# Fitting a nanobody to a helix and its neighbouring loops on ribosomal protein bS16

A surface that mixes aliphatic side chains with charged and polar ones poses a chemical problem: a binder cannot easily cover the first kind without stripping water from the second. Small ribosomal subunit protein bS16 presents such a surface, approached here with a nanobody. All structures and binding effects described are computed, and none is measured.

Target sequence: MAVKLRLTRMGNKKRAFYRIVAVNSETRRDGRPLEYIGFYNPMVDPAEVKIDAEKVQKWLALGAEPTDTVRNLIKKQQA

Starting nanobody: ELQLVESGGGLVQAGGSLTVSCAASGRGFSLYVLGWSRQAPGKERELVAGISTNGKAYYADTVKGRFTISRDNAKNTLYLQMNSLKPEDTAMYYCAARLLTSSGPLAAYWGQGTQVTVSG

The two are predicted to dock like this:
């Protein structure tokens, strides 16, 4: 089973907000994420980012692979 | 960076126990999230167990109650105690390390693996 940490768009094209989620990349058993990890709002300056560090640590320990975008958000939060 | 070498694999009878170890060399071992994965022939690599920087352990459902992951930051070593082994636990076991903190890149390091074979 492959788990990814990725963004999921909330809202609409004019007011895009994102949740950072852990998802099963192999199948859509029920279509919902395995867990919500954080939030990314690019509509403000500077962009609003909240990431639950313990959940990130958990999913990385469970072998999850962040997408490039999520990886960069995690790195910025830990800087 | 971190270099990882697994050891302790071997042949064991079903119902038996085995401990595999992962020795790390390099700096910052205590900063890494660590884990064990396994791959049987013809199958995808699957997570077995993970352990956070503060020592909190996580397990795949297939091994809960039978396997125990632990880390010794003073010795730069990761362990997997495997009890009540079954033939389906037969696989090459790999350790992995991922850096969670500091300004460096998020990186994954893998060892070369140690074979565990469960007969019977």

Numbering runs sequentially along each chain and follows no antibody scheme. Each round makes substitutions in the parent, the best nanobody so far.

## Round 1: Leu100Gln and Gly104Tyr

Two CDR3 residues change, Leu100 to a polar glutamine and Gly104 to a bulky tyrosine. Their contacts are unknown because the starting design has no reliable placement on the target. For this binder, the pair is predicted to hinder binding. The variant cannot be placed either, so no contact explains the loss.

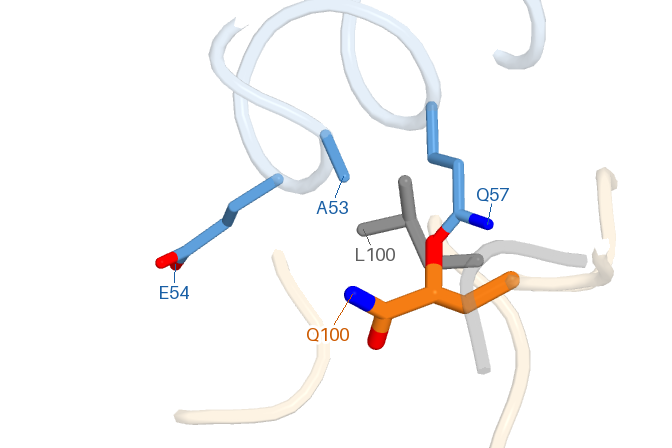
Leu100Gln near target Ala53, Glu54 and Gln57, with the old binder laid onto the new pose, the old side chain gray, the new orange and target residues blue. Throughout, dashed lines are the polar contacts of just the one model drawn; the description keeps to bonds found in a majority of the models.

## Round 2: Val33Ala and Tyr58Glu

Val33Ala trims a CDR1 side chain, and Tyr58Glu exchanges a CDR2 ring for a carboxylate. Given these substitutions, the variant is expected to fall short of the parent in binding. Its position on the target remains unresolved, leaving the cause open.

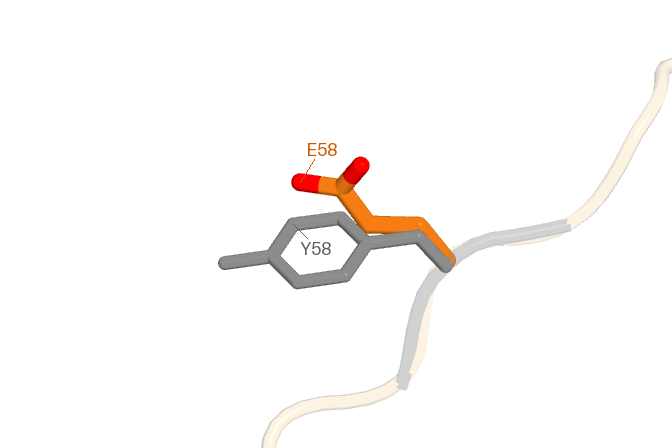
Tyr58Glu, with the old binder laid onto the new pose and no target residue close enough to draw.

## Round 3: Leu34Ile and Pro105Trp

Leu34Ile moves a side-chain branch in CDR1, while Pro105Trp puts a large indole in CDR3. As a result, predicted affinity decreases. Again there are no dependable contacts to interpret, and the starting design remains the parent.

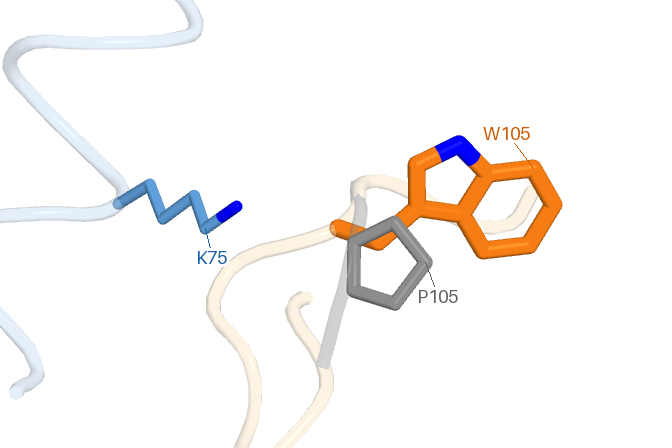
Pro105Trp beside target Lys75.

## Round 4: Ser52Thr

Ser52 in CDR2, whose contacts are likewise unknown, gains a methyl group and keeps its hydroxyl. The Ser52Thr variant is predicted to gain affinity and becomes the parent. The nanobody now has a credible placement, with Thr52 against Gln57 of the target helix. The added nonpolar surface plausibly helps seat CDR2 there.

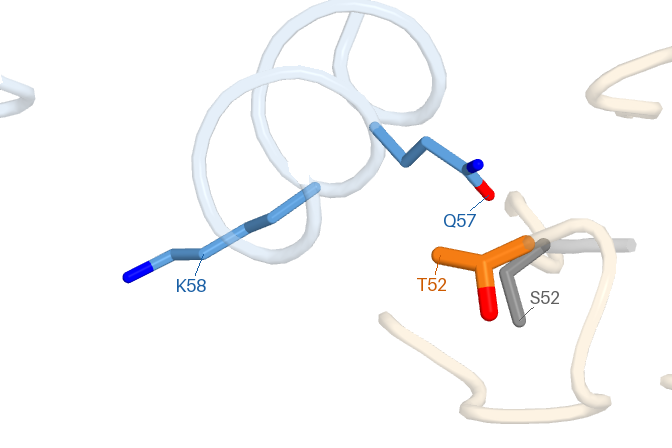
Ser52Thr with target Gln57 and Lys58.

## Round 5: Leu100Val

Leu100 in CDR3, which rests against target Leu60, Arg71 and Ile74, is shortened to valine. Relative to the parent, this makes an equivalent binder in the prediction, and it is not carried forward. Val100 keeps only Leu60 of those partners but adds a backbone hydrogen bond to target Gln78, which may offset the lost packing.

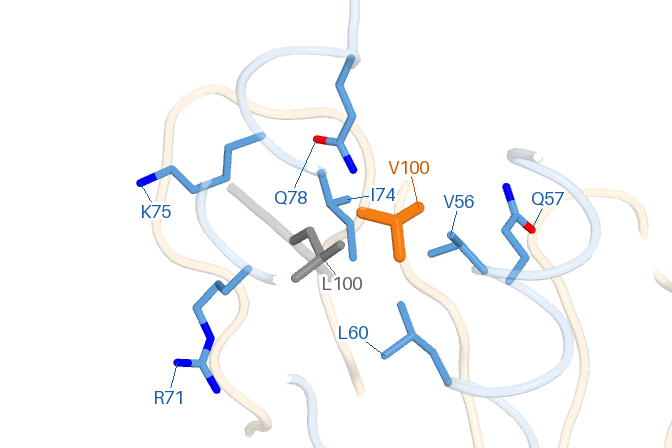
Leu100Val among target residues including Leu60, Arg71, Ile74 and Gln78.

## Round 6: Lys56Arg and Leu106Tyr

Lys56 in CDR2, salt-bridged to target Glu54, becomes arginine. Leu106 in CDR3, which only grazes target Leu60 and Arg71, becomes tyrosine. Once both substitutions are made, the binder is expected to grip the target far more tightly than the parent does, and both are kept.

Arg56 preserves the salt bridge. Tyr106 lies against target Pro66 and Arg71 and hydrogen-bonds to Glu65, while binder Leu100 and Ser102 gain contact with target Pro66 and Gln78, respectively. A ring tipped with a hydroxyl seems well suited to this partly polar patch, although the round cannot divide the credit between the substitutions.

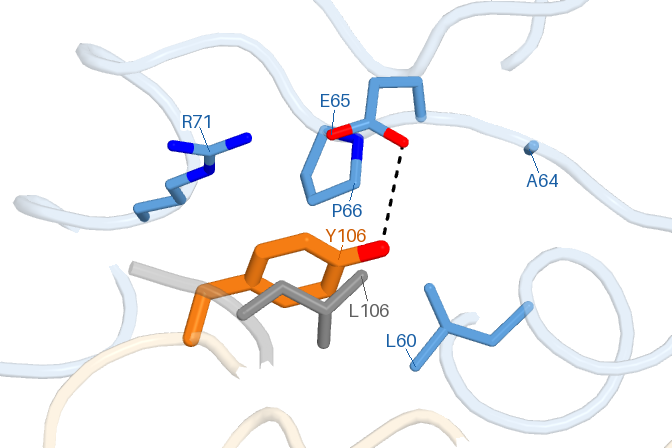
Leu106Tyr with target Leu60, Ala64, Glu65, Pro66 and Arg71.

## Round 7: Val33Ala

Val33Ala returns alone, in a parent whose Val33 touches target Gln57, Leu60 and Ala61. For this binder, the substitution is computed to hinder binding, so valine stays. Ala33 no longer reaches Gln57, and binder Thr53 also loses its hydrogen bonds and packing with that residue, although binder Arg98 gains contact with target Leu60. Valine's methyl groups probably both cover the helix and keep CDR2 aligned with it.

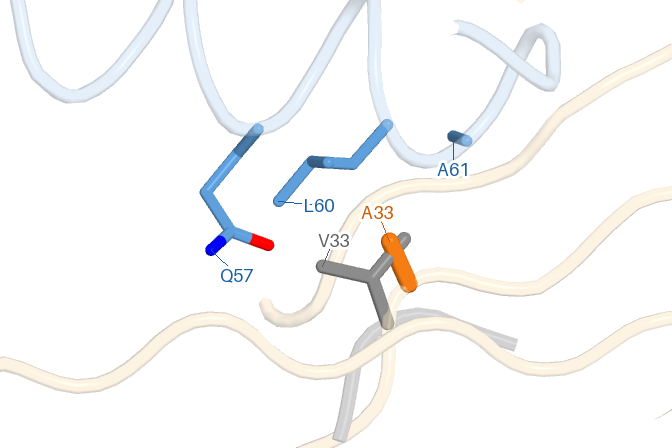
Val33Ala facing target Gln57, Leu60 and Ala61.

## Round 8: Arg98Tyr and Ser102Asp

In CDR3, Arg98 touches target Gly63, hydrogen-bonds to the Ala64 backbone and forms a salt bridge with Glu65. Binder Ser102 lies against target Lys75 and Gln78. Given tyrosine at 98 and aspartate at 102, the variant is expected to fall far short of the parent in binding. It can no longer be placed reliably. Losing the cation opposite Glu65 is a likely cause, but the aspartate may contribute.

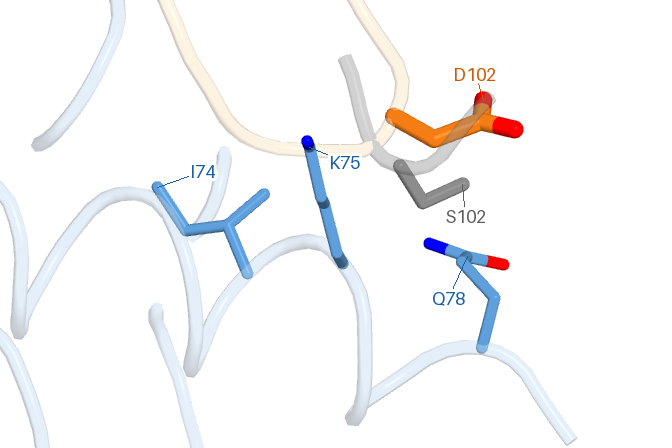
Ser102Asp near target Ile74, Lys75 and Gln78, with the variant laid onto the parent's pose.

## Round 9: Ile51Ala and Pro105Leu

Binder Ile51 in CDR2 becomes alanine and Pro105 becomes leucine; the original residues merely brush target Ala61 and Lys75, respectively. As a result of the pair, modelled affinity decreases. Ala51 remains marginal, Leu105 finds no steady partner, and binder Leu100 and Ser102 lose their respective contacts with target Arg71 and Gln78. The effect may be indirect, through poorer support of the binder's loops.

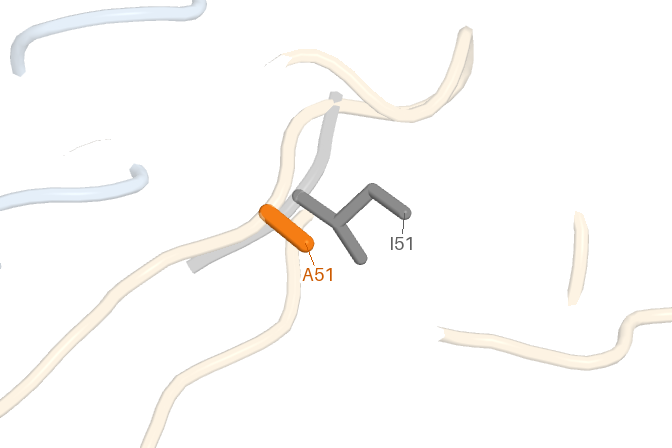
Ile51Ala in the binder, with no target residue near enough to draw.

## Round 10: Ser102Leu and Tyr106Leu

Leucine replaces both Ser102, which lies against target Lys75 and Gln78, and Tyr106, which engages target Glu65, Pro66 and Arg71. The variant is predicted to lose a great deal of affinity. Leu106 still meets Pro66 and Arg71 but lacks the hydrogen bond, and Leu102 only skims Lys75. Binder Leu100 and Arg98 also lose packing, though Arg98 gains a hydrogen bond to the target Leu60 backbone. The result fits a preference for tyrosine at 106 without isolating it.

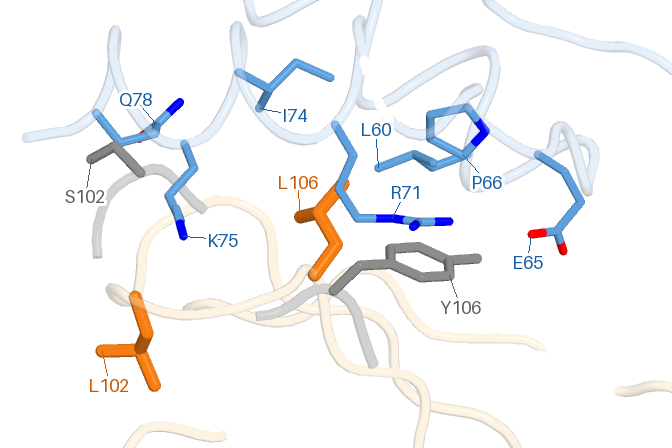
Tyr106Leu and Ser102Leu with target residues including Glu65, Pro66, Arg71, Lys75 and Gln78.

## Round 11: Ile51Met and Ser102Tyr

Binder Ile51, just within reach of target Ala61, becomes methionine, and Ser102, beside target Lys75 and Gln78, becomes tyrosine. Relative to the parent, the pair makes a far poorer predicted binder. Met51 stays peripheral, Tyr102 retains only Gln78, and binder Leu100 leaves target Pro66. Bulk at 102 may displace CDR3, but these modest changes do not fully explain so large a loss.

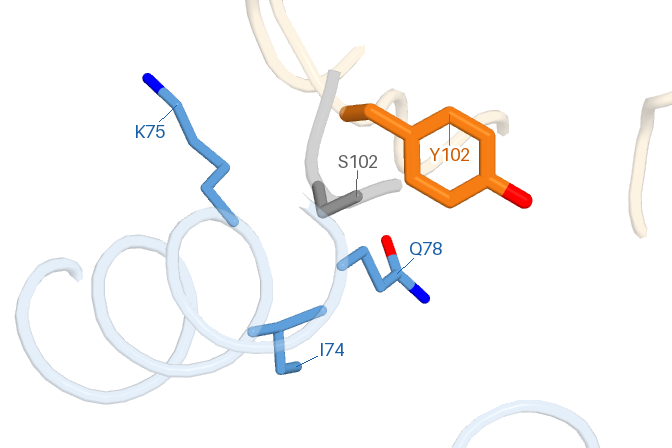
Ser102Tyr with target Ile74, Lys75 and Gln78.

## Round 12: Thr53Ser

Thr53 in CDR2 presses against target Gln57 and makes both backbone and side-chain hydrogen bonds with it. Once serine replaces it, the binder is expected to grip the target more tightly than the parent does, and the substitution is carried forward.

Ser53 keeps the hydrogen bonds and gives up the packing. Elsewhere, framework Leu47 reaches target Gly63, binder Arg98 shifts its packing from target Gly63 to Leu60, and binder Leu100 leaves target Leu60 and Pro66 for the target's Ile51. Removing the methyl may let the nanobody settle differently while preserving its bonds to Gln57.

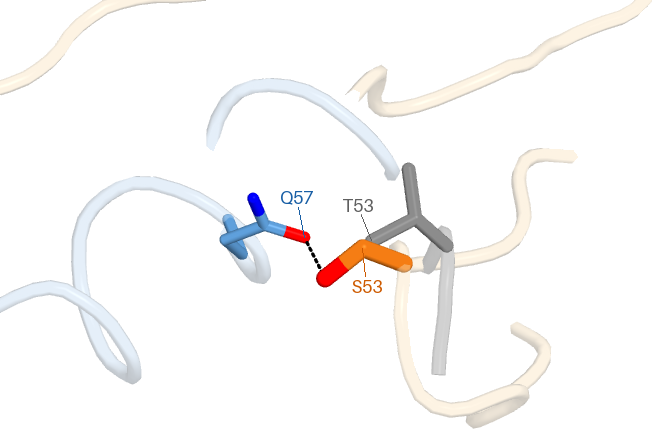
Thr53Ser beside target Gln57.

## Round 13: Gly50Arg

Gly50 in CDR2, in glancing contact with target Ala61, receives a long cationic side chain. For this binder, Gly50Arg is predicted to hinder binding. The nanobody adopts a different pose, in which Arg50 has no stable target partner. The parent's arrangement probably leaves too little room for arginine.

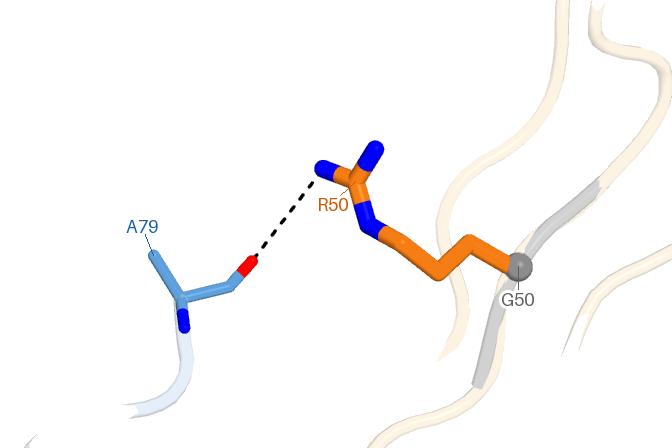
Gly50Arg near target Ala79, with the old binder laid onto the new pose.

## Round 14: Thr52Glu

Thr52, resting on target Gln57, becomes glutamate. Given this substitution, the variant is expected to roughly equal the parent in binding, and threonine is retained. Glu52 touches target Gln57 and Lys58 without forming a salt bridge. Binder Leu31 gains a backbone hydrogen bond to Gln57, while binder Leu47 loses target Gly63. Glutamate's methylene groups may supply the same sort of surface as threonine's methyl.

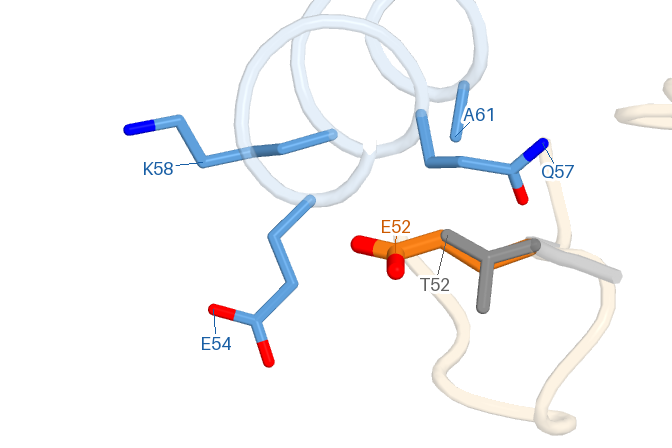
Thr52Glu with target Glu54, Gln57, Lys58 and Ala61.

## Round 15: Tyr106Gln

Glutamine replaces Tyr106, which in this parent lies against target Pro66 and Arg71 without its earlier hydrogen bond. As a result, computed affinity decreases sharply. The variant has no trustworthy placement. This single substitution isolates the importance of position 106, and suggests that a flexible amide cannot replace the ring's broad packing surface.

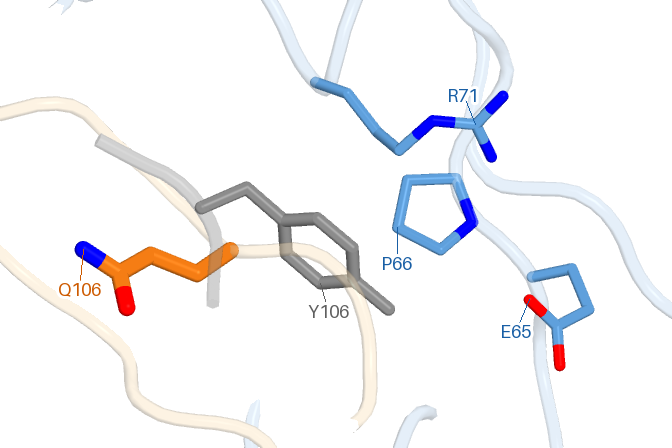
Tyr106Gln near target Glu65, Pro66 and Arg71, with the variant laid onto the parent's pose.

## Round 16: Arg98Lys

Arg98 now touches target Leu60, hydrogen-bonds to the backbones of Leu60 and Ala64, and pairs with Glu65. The Arg98Lys variant is predicted to keep its affinity, and the parent is unchanged. Lys98 retains the packing and salt bridge but not the hydrogen bonds to the backbone. A positive charge on a long aliphatic stem therefore appears sufficient, consistent with round 8.

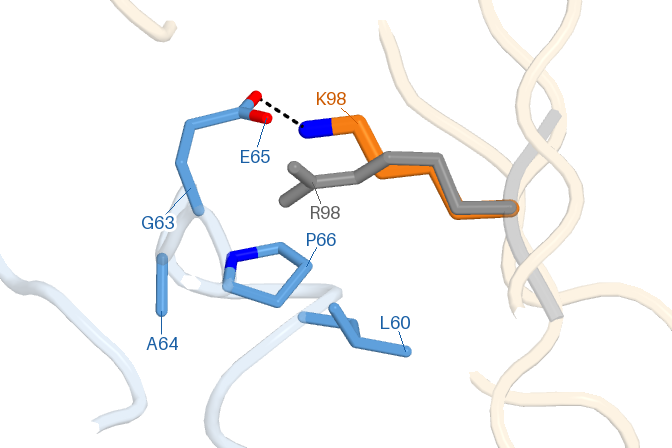
Arg98Lys with target Leu60, Gly63, Ala64, Glu65 and Pro66.

## Round 17: Ser53Met and Pro105Leu

Ser53, hydrogen-bonded to target Gln57, becomes methionine, and Pro105, now against target Ile74 and Lys76, becomes leucine. Relative to the parent, the pair makes a far poorer binder in the prediction. Met53 touches Gln57 and keeps the backbone hydrogen bond but loses the side-chain one, while Leu105 only grazes Ile74. Binder Arg98 and Ser102 lose their bonds to the backbones of target Ala64 and Ile51. Both the missing hydroxyl and a less constrained CDR3 could contribute.

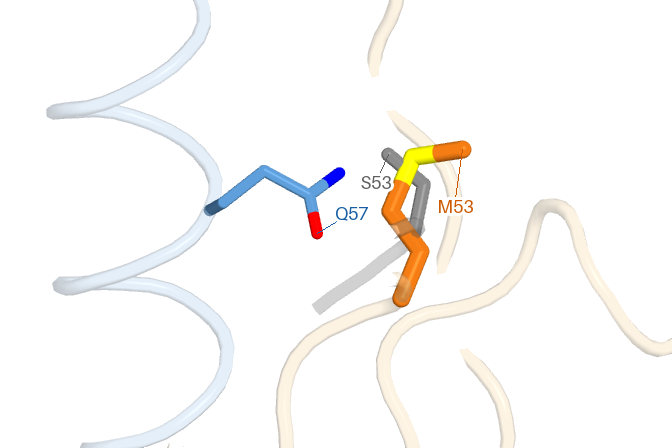
Ser53Met beside target Gln57.

## Round 18: Tyr58Asp and Pro105Arg

Tyr58, which covers target Lys58, Ala61 and Leu62, becomes aspartate, and Pro105, against target Ile74 and Lys76, becomes arginine. Once these substitutions are made, the binder is expected to grip the target far more loosely than the parent does. No reliable arrangement emerges. Aspartate may leave the end of the helix uncovered, and arginine may be repelled by nearby target lysines, but the effects cannot be separated.

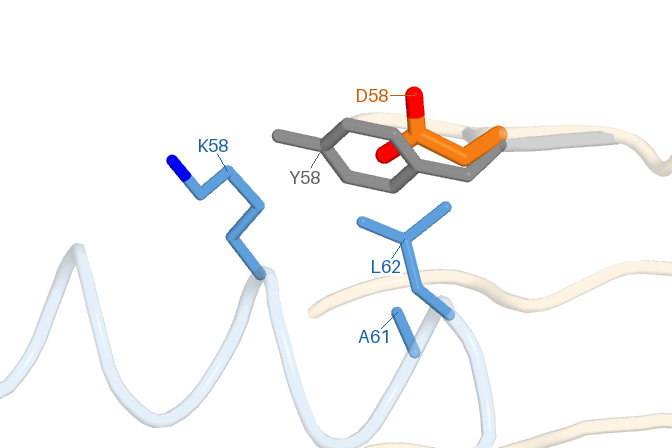
Tyr58Asp near target Lys58, Ala61 and Leu62, with the variant laid onto the parent's pose.

## The design with Ser52Thr, Thr53Ser, Lys56Arg and Leu106Tyr

The best design overall is the parent established in round 12. It is predicted to bind far better than the starting nanobody, and its interface is modelled with moderate confidence.

Final sequence: ELQLVESGGGLVQAGGSLTVSCAASGRGFSLYVLGWSRQAPGKERELVAGITSNGRAYYADTVKGRFTISRDNAKNTLYLQMNSLKPEDTAMYYCAARLLTSSGPYAAYWGQGTQVTVSG

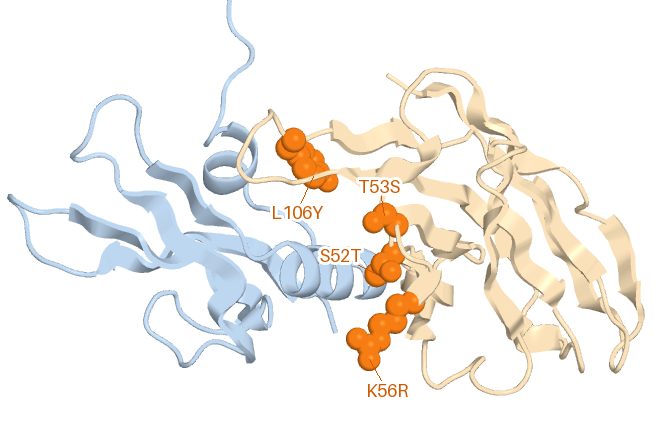
The whole final complex, with the target pale blue, the binder pale orange and side chains that differ from the start as orange spheres.

## What bS16 asks of a binder

Along the target helix, the predictions favor closely fitted side chains. Valine at binder position 33 covers target Gln57, Leu60 and Ala61 better than alanine does. Serine is preferred to threonine at 53 as a hydrogen-bonding partner for Gln57, while either threonine or glutamate at 52 can lie against it. Binder Arg56 pairs with target Glu54, and binder Tyr58 and Leu47 cover the end of the helix, although none of these three is tested alone.

Beyond the helix, the predictions favor arginine or lysine at binder position 98, opposite target Glu65, and tyrosine at 106, against target Pro66 and Arg71. An aliphatic residue suits position 100, where valine matches leucine in an earlier parent.

The clearest substitutions to avoid are glutamine at 106, alanine at 33 and arginine at 50. Keeping binder Ser102, which bonds to the backbone of target Ile51, and Pro105, which meets target Ile74 and Lys76, also looks prudent. Every variant that replaces either is predicted to bind more weakly, though each carries a second substitution that may share the blame.